Our target is a DUF1508 domain-containing protein from Nocardiaceae: MDTATRVDTIRVYRDSLGEWRWTRRAPAGPTIAESPSGWADEATCRAAARIANPDTNYRIETARD

Our starting binder is an antibody Fv: VH: QVQLVQSGAEVKKPGASVKVSCKASGYTFTSSAINWVRQAPGQGLEWMGDISPKYGLAQYDKKFQGRVTMTRDTSISTAYMELSRLRSDDTAVYYCARNFGSYRGKGGKNVWGQGTTVTVSS VL: DIQMTQSPSFLSASVGDRVTITCRASQGIFSSLAWYQQKPEKAPKRLIYAASKLDSGVPSRFSGSGSGTEFTLTISSLQPEDFATYYCQQSLAAPFTFGQGTKLEIK

In silico complex, binder last:
């Protein structure tokens, strides 16, 4: 049973210019929140995402490539 | 080169609404958020909210929640801010601005519109 | 919300002076801080991003430092065109709050 289908996913990724960004997606797939810009490193981006999404009803994952 | 051009000055009565436009040029409109900031006469800068042009997702300062709507039309590279139920303390210059927080500057230069004066008087 | 407090609110200085303006965040913001210059009846112009990185076209006499909660903007040798109001802004978490501003005037 895939636990990812029960909560939102915050995907943390590097954009084409090398800045870290995040998107939040519902289990059904629509994007419901996103970072307004980018940050220098993954840790700062993860912190920003948690502050922006205080409800904690999600998991955060780093996109590979 | 990168430019944000705002709609003209507005004079409104209390209780009315105002919708300010911000037309972007010189960059890929969907690549960065548009922020809205206001400045009352003689006062500092106050962040109101932003909108992601790619997904059309907006977030607002709780002070304006319920009175402000931020939208965009990607076909004409234009963002909008509408503030309703105006009162005299909404008198301010309203700015749109691109790219708060980009750490490299390469994700897009921070650029501001020229400002739109909104006067609310009875 | 993250509060940003600048000091001083008002500063009088002469051309050629070294000027330092400070900005304090109510909680840690890493290096997610920008500095803006605003002249009367003009839109703000960003000088510094990521606490210490100079925006393109900004003179090298401007510099920024700090991380966490304490940040400074320094003008190493004040020029006539530097008389303006300066704002810090945090970019970690919405609302992306500004400091109250520092008005820099000619002495």
């Amino acid at each position: 049973m895939d636990t990812a289908t029960r909560v939102d996913t915050i995907r943390v990724y590097r954009d084409s210019l090398g800045e870290w960004r995040w998107t939040r997606r519902a289990p059904a797939g629509p994007t419901i929140a996103e970072s307004p810009s980018g940050w220098a490193d993954e840790a700062t981006c993860r912190a920003a995402a948690r502050i922006a999404n205080p409800d904690t009803n999600y998991r955060i994952e780093t996109a590979r490539d | 080169q990168v430019q944000l051009v705002q709609s003209g000055a507005e004079v409104k009565k209390p209780g009315a609404s105002v919708k300010v436009s911000c037309k972007a040029s010189g960059y890929t409109f969907t690549s960065s958020a548009i922020n809205w900031v206001r400045q009352a006469p003689g006062q500092g800068l106050e962040w109101m909210g932003d909108i992601s042009p790619k997904y059309g997702l907006a977030q607002y300062d709780k002070k304006f929640q319920g009175r402000v709507t931020m939208t965009r039309d990607t076909s004409i590279s234009t963002a909008y801010m509408e503030l309703s139920r105006l009162r005299s303390d909404d008198t301010a210059v309203y700015y749109c601005a691109r790219n708060f927080g980009s750490y490299r500057g390469k994700g897009g230069k921070n650029v501001w519109g020229q400002g739109t004066t909104v006067t609310v008087s009875s | 919300d993250i509060q940003m407090t600048q000091s001083p609110s008002f500063l009088s200085a002469s051309v050629g002076d070294r000027v330092t303006i400070t900005c304090r965040a109510s909680q840690g913001i890493f290096s997610s801080l920008a500095w803006y210059q605003q002249k009367p009846e003009k839109a703000p112009k960003r000088l510094i991003y990521a606490a210490s990185k100079l925006d393109s076209g900004v003179p090298s006499r401007f510099s920024g430092s700090g991380s966490g909660t304490e940040f400074t903007l320094t003008i190493s040798s004040l020029q006539p065109e530097d008389f303006a109001t300066y704002y810090c802004q945090q970019s970690l978490a919405a609302p992306f709050t500004f400091g109250q501003g520092t008005k820099l005037e000619i002495k």

The site spans strands carrying Glu19, Arg21 and Glu34, a loop with Pro36 and Trp39, and a helix presenting Ala47, Ala48 and Ile51. Antibody residues are marked VH or VL, numbered sequentially along each chain; unmarked residues are the target's. All structures and binding outcomes here are computed, with no experiment behind them.

## Variant 1

We begin with VH Ser31Lys + VL Ser32Arg + VL Ser91Val. The first serine grazes Arg21, the second grazes Trp39 and Thr44, and the third's backbone hydrogen-bonds to Trp39. The modelled complex seems about as tightly bound, so the starting design remains our template.

The pose shifts. VL Arg32 bonds to Ser37 and Gly38 while VL Val91 loses the Trp39 bond, so gains may offset losses.

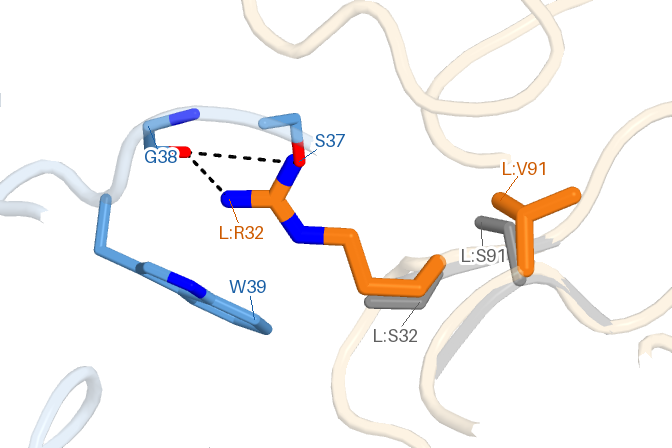
VL Ser32Arg + VL Ser91Val near Ser37, Gly38 and Trp39, with the old binder overlaid on the new pose (old side chains gray, new orange, target blue). Throughout, dashed lines are the polar contacts of just the one model drawn; the description keeps to bonds found in a majority of the models.

## Variant 2

Next comes VL Leu92Ile + VL Ala94Arg. The leucine rests against Ala48 and Ile51; the alanine has no lasting contact. This variant is predicted to bind more favorably, and it becomes the template.

In a shifted pose, VL Ile92 keeps both partners, while VL Phe30 gains Ile51 and VL Ala93 gains Ala52. VL Arg94 brushes Glu34. A closer helix fit and complementary charge may both contribute.

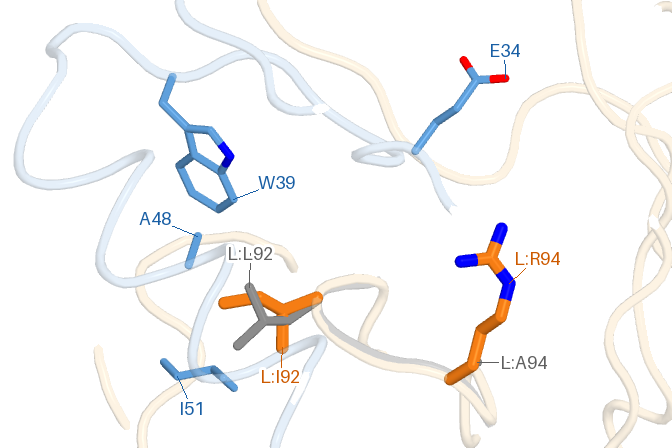
VL Leu92Ile + VL Ala94Arg near Glu34, Ala48 and Ile51, with the old binder overlaid on the new pose.

## Variant 3

Now consider VH Ser102Asn + VL Arg94Asp. The serine skims Pro36 and Ser37, the arginine Glu34. Predicted binding underperforms the template's.

No reliable pose emerges, so repulsion between the aspartate and Glu34 is only a guess.

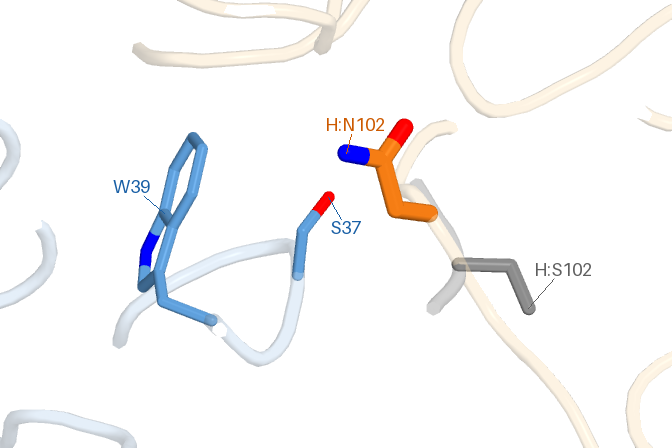
VH Ser102Asn near Ser37 and Trp39, overlaid on the template's pose.

## Variant 4

Take VH Gln59Val + VH Arg104Tyr + VL Ser91Leu. The glutamine grazes Ile32 and Ala33, the arginine bonds to Leu17's backbone and contacts Glu19, and the serine grazes Pro36. Computed binding comes out weaker than the template's.

VH Tyr104 still meets Glu19, but losing the Leu17 bond and a positive charge beside that acid may hurt.

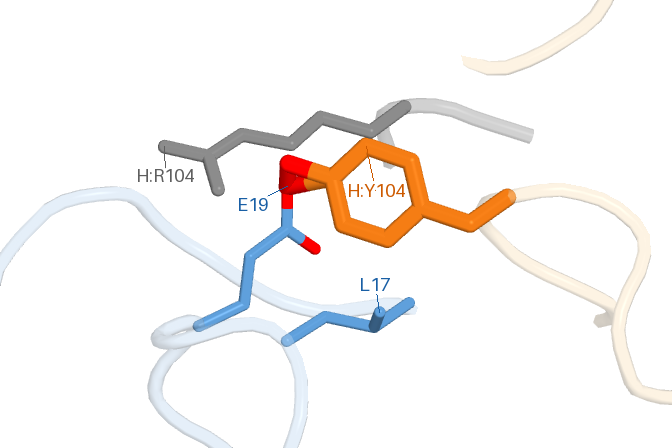
VH Arg104Tyr beside Leu17 and Glu19.

## Variant 5

Here we have VH Lys106Ile + VL Phe30Leu + VL Phe96Val. The lysine contacts Asp15 and Arg21, VL Phe30 the helix, and VL Phe96 Pro36. For predicted binding, the mutations are inconsequential, and the template stays.

VL Leu30 still covers Ile51, but VL Val96 leaves Pro36. New contacts, including VH Tyr103 against Trp39, may compensate.

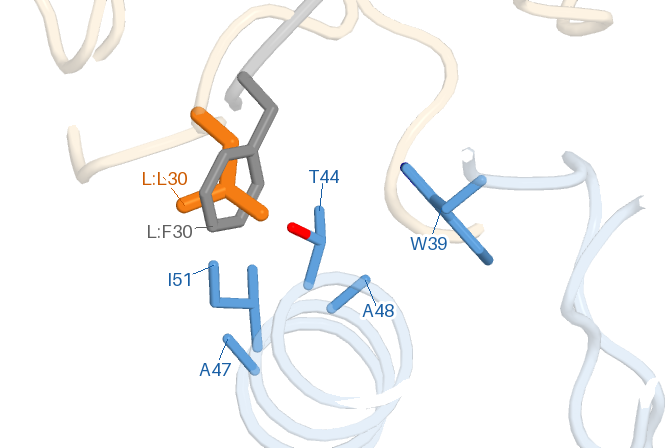
VL Phe30Leu near Thr44, Ala47, Ala48 and Ile51.

## Variant 6

Now take VH Leu57Val + VH Phe100Tyr + VL Ser91Gly. The leucine lies against Ile32, the phenylalanine has no stable partner, and the serine skims Pro36. Predicted binding rises, giving us a new template.

The mutated positions gain no contacts, but the VH CDR3 backbone does: VH Gly101 hydrogen-bonds to Arg21 and Gly38, and VH Tyr103 to Glu19. The benefit probably comes indirectly, through how this loop settles.

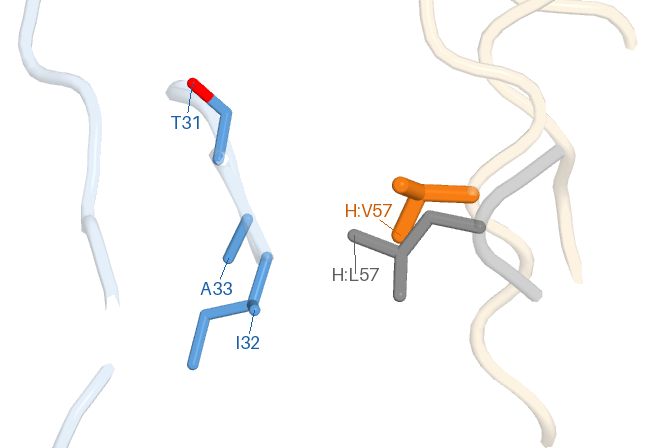
VH Leu57Val beside Thr31, Ile32 and Ala33.

## Variant 7

We turn to VH Gly101Tyr + VL Ala93Met + VL Phe96Tyr. The glycine makes those backbone bonds, the alanine contacts Ile51 and Ala52, and the phenylalanine meets Pro36. The modelled complex seems more loosely bound than the template.

VH Tyr101 reaches Ser37 but loses both bonds, and VL Tyr96 only grazes Pro36. Added bulk may prevent a close approach.

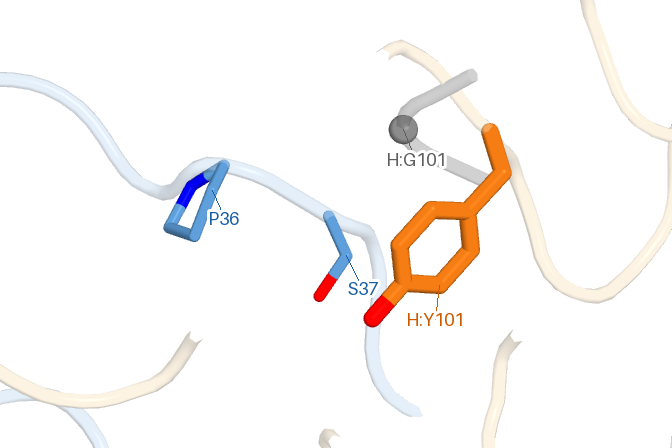
VH Gly101Tyr beside Pro36 and Ser37.

## Variant 8

Consider VH Gly101Arg + VL Phe30Tyr + VL Ile92Thr. The glycine bonds to Arg21 and Gly38; the other two cover the helix, with the isoleucine also against Trp39. This variant is predicted to bind far less favorably than the template.

We have no trustworthy pose. Crowding the loop, or putting hydroxyls on a nonpolar patch, could be responsible.

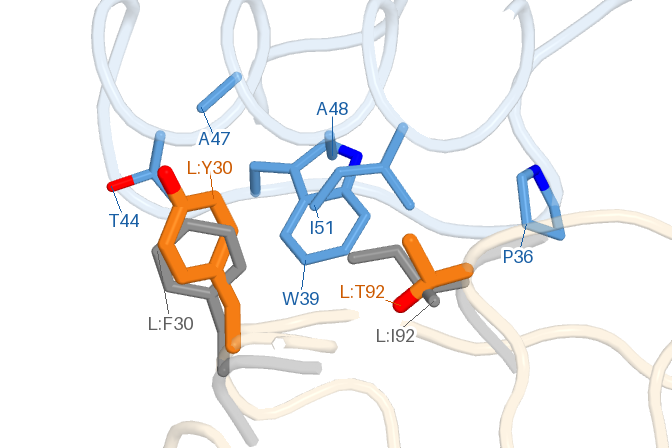
VL Phe30Tyr + VL Ile92Thr near Trp39, Ala47, Ala48 and Ile51.

## Variant 9

Next is VH Ser102Arg + VL Ile92Trp + VL Phe96Val. The serine bonds to Glu19, the isoleucine sits among Trp39, Ala48 and Ile51, and the phenylalanine meets Pro36. Predicted binding falls far short of the template's.

The pose is uncertain, but arginine and tryptophan may be too large for these places.

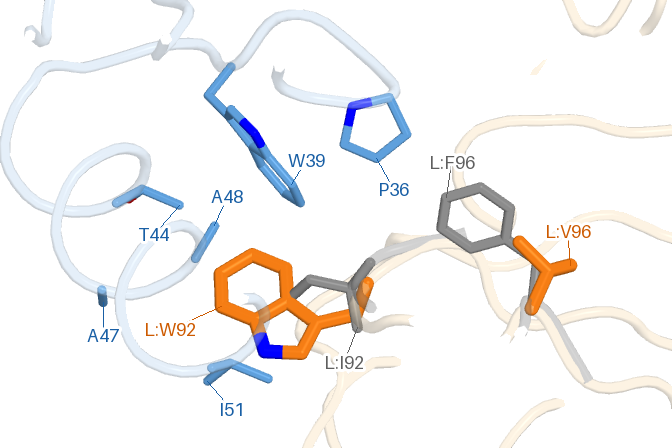
VL Ile92Trp + VL Phe96Val near Pro36, Trp39 and Ile51, overlaid on the template's pose.

## Variant 10

In VH Gln59Ile + VL Ala93Asn, we replace a glutamine grazing Ile32 and Ala33 and an alanine against Ile51 and Ala52. Computed binding comes out far weaker than the template's.

No dependable contacts explain this, though polar asparagine plausibly suits the hydrophobic helix face poorly.

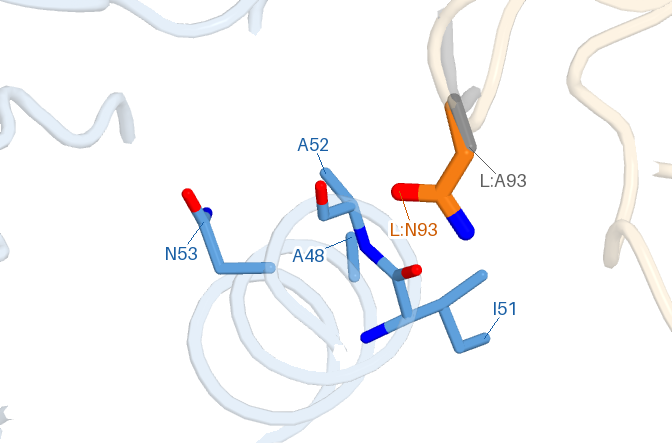
VL Ala93Asn near Ile51 and Ala52, overlaid on the template's pose.

## Variant 11

Then comes VH Ser102Tyr + VL Ile92Ala. Again, the serine bonds to Glu19 and the isoleucine bridges Trp39 and the helix. For predicted binding, the pair is very harmful.

Without a credible pose, we can only suspect that tyrosine crowds the loop or alanine leaves a gap.

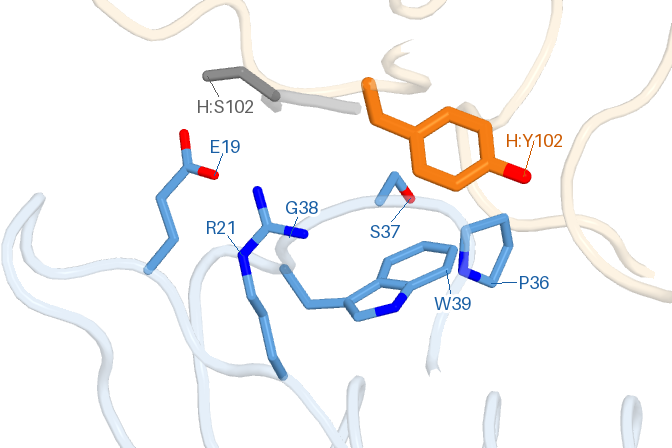
VH Ser102Tyr near Glu19, Arg21 and Trp39, overlaid on the template's pose.

## Variant 12

Look at VH Lys54Arg + VH Tyr55Phe + VL Phe96Leu. The lysine has no lasting contact, the tyrosine lies on Thr31 and Glu34, and the phenylalanine on Pro36. Predicted binding rises, and this becomes the template.

VH Phe55 adds Thr23, VH Arg54 brushes Tyr13, and VL Leu96 holds Pro36, now joined by VL Arg94. Better packing is a likely reason, though we cannot credit any single mutation.

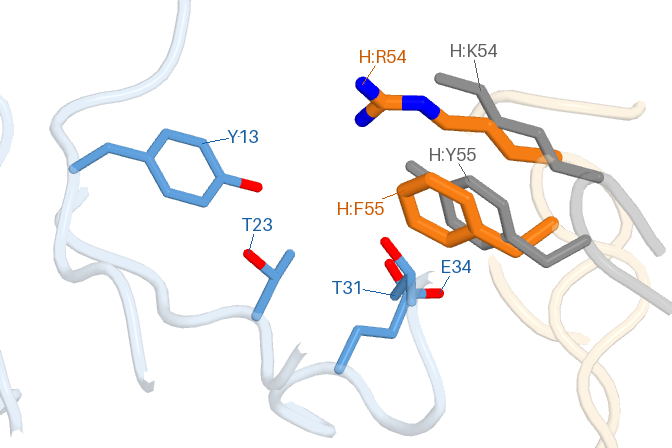
VH Lys54Arg + VH Tyr55Phe near Tyr13, Thr23, Thr31 and Glu34.

## Variant 13

Now consider VH Ser52Ile + VH Asn99Arg + VH Tyr103Gly. The serine bonds to Glu34, the asparagine grazes Pro36, and the tyrosine contacts Ala40 and Glu19, bonding to the latter through its backbone. The modelled complex seems far more loosely bound.

Both bonds vanish, as does VH Gly101's to Arg21. Flexible glycine may unsettle the loop, and isoleucine has no hydroxyl to offer Glu34.

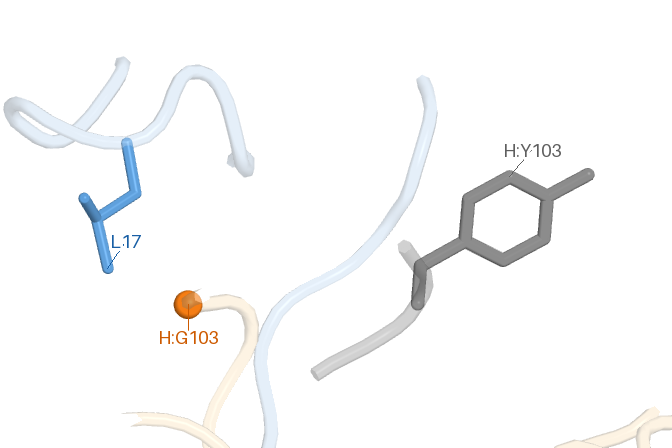
VH Tyr103Gly near Leu17, with the old binder overlaid on the new pose.

## Variant 14

Take VH Arg104Asp + VL Ile92Leu. The arginine bonds to Leu17 and Glu19 but sits near the like-charged Arg14; the isoleucine contacts Trp39, Ala48 and Ile51. This variant is predicted to bind less favorably than the template.

VL Leu92 keeps those partners, though VL Ala93 loses Ile51. VH Asp104 merely grazes Leu17, and the loop's backbone bonds to Glu19 and Arg21 go, probably outweighing any relief from repulsion.

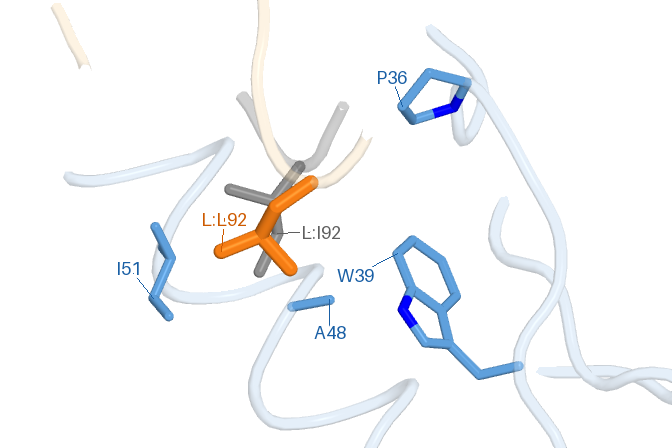
VL Ile92Leu near Trp39, Ala48 and Ile51.

## Variant 15

Here is VL Ile92Val + VL Arg94Leu. The isoleucine spans Trp39 and the helix; the arginine bonds to Glu34's backbone and rests on Pro36. Predicted binding greatly underperforms the template's.

The shorter VL Val92 loses Trp39, and VL Leu94 loses the hydrogen bond. Several VH contacts go too, suggesting that these positions help seat both chains.

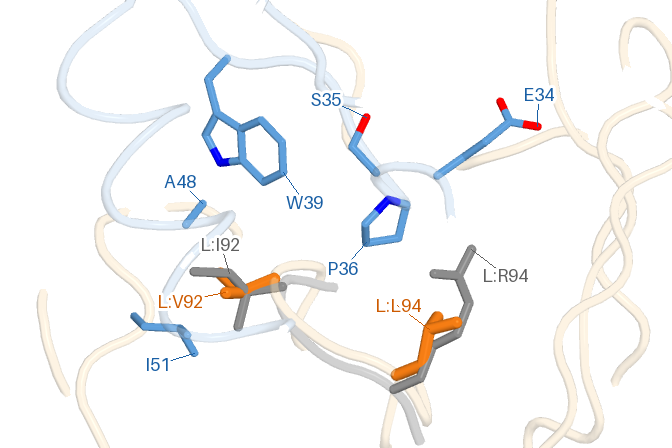
VL Ile92Val + VL Arg94Leu near Glu34, Pro36, Trp39 and Ile51.

## Variant 16

We turn to VH Ser52Lys + VH Gly101Asn. The serine bonds to Glu34, the glycine's backbone to Arg21. Computed binding comes out weaker than the template's.

VH Lys52 forms a salt bridge with Glu34 and VH Asn101 a backbone bond with Gly38. Yet the Arg21 bond disappears, and VH Phe55 and VH Val57 lose strand contacts, perhaps displaced by the larger side chains.

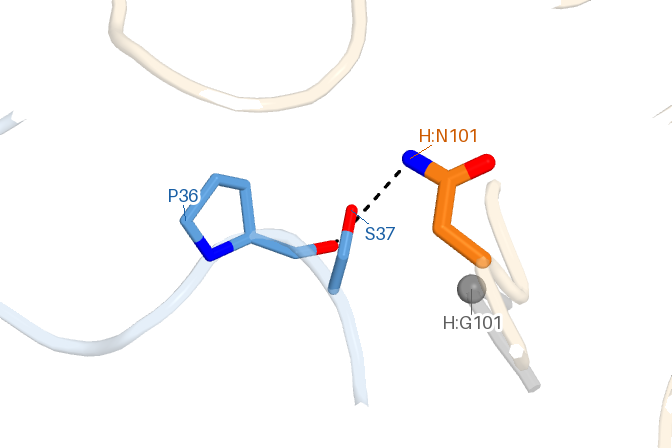
VH Gly101Asn beside Pro36 and Ser37.

## What the target wants

Variant 12 is our best design, carrying forward the mutations of variants 2 and 6, and is predicted to bind far better than the start: VH: QVQLVQSGAEVKKPGASVKVSCKASGYTFTSSAINWVRQAPGQGLEWMGDISPRFGVAQYDKKFQGRVTMTRDTSISTAYMELSRLRSDDTAVYYCARNYGSYRGKGGKNVWGQGTTVTVSS VL: DIQMTQSPSFLSASVGDRVTITCRASQGIFSSLAWYQQKPEKAPKRLIYAASKLDSGVPSRFSGSGSGTEFTLTISSLQPEDFATYYCQQGIARPLTFGQGTKLEIK

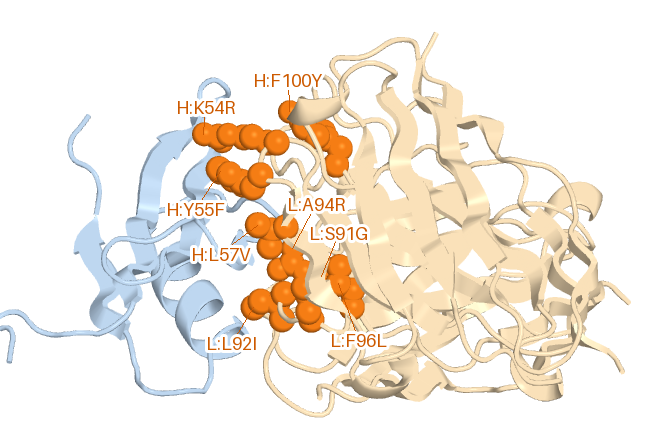
The final complex, with the target pale blue, the binder pale orange and side chains that differ from the start as orange spheres.

This modelled interface is moderately confident, and mutations always came in groups, so individual preferences are inferences.

On the helix, the predictions favor nonpolar side chains: VL Phe30, a small VL Ala93, and VL Ile92, which also reaches Trp39. Around Pro36, they favor hydrophobic VL Leu96 and VL Arg94, which also bonds to Glu34's backbone.

On the strands, they favor a small hydroxyl at VH Ser52 for Glu34, with hydrophobic packing from VH Phe55 and VH Val57. Leu17, Glu19 and Arg21 are held by hydrogen bonds, many through backbone, from compact VH Gly101 and VH Ser102, aromatic VH Tyr103 and basic VH Arg104.

The predictions argue against enlarging VH Ser52, VH Gly101 or VH Ser102, resizing VL Ile92, placing polar groups on the helix face, or removing VH Arg104 or VL Arg94. Even an attractive charge pairing seems a poor trade when it costs the surrounding packing and hydrogen bonds.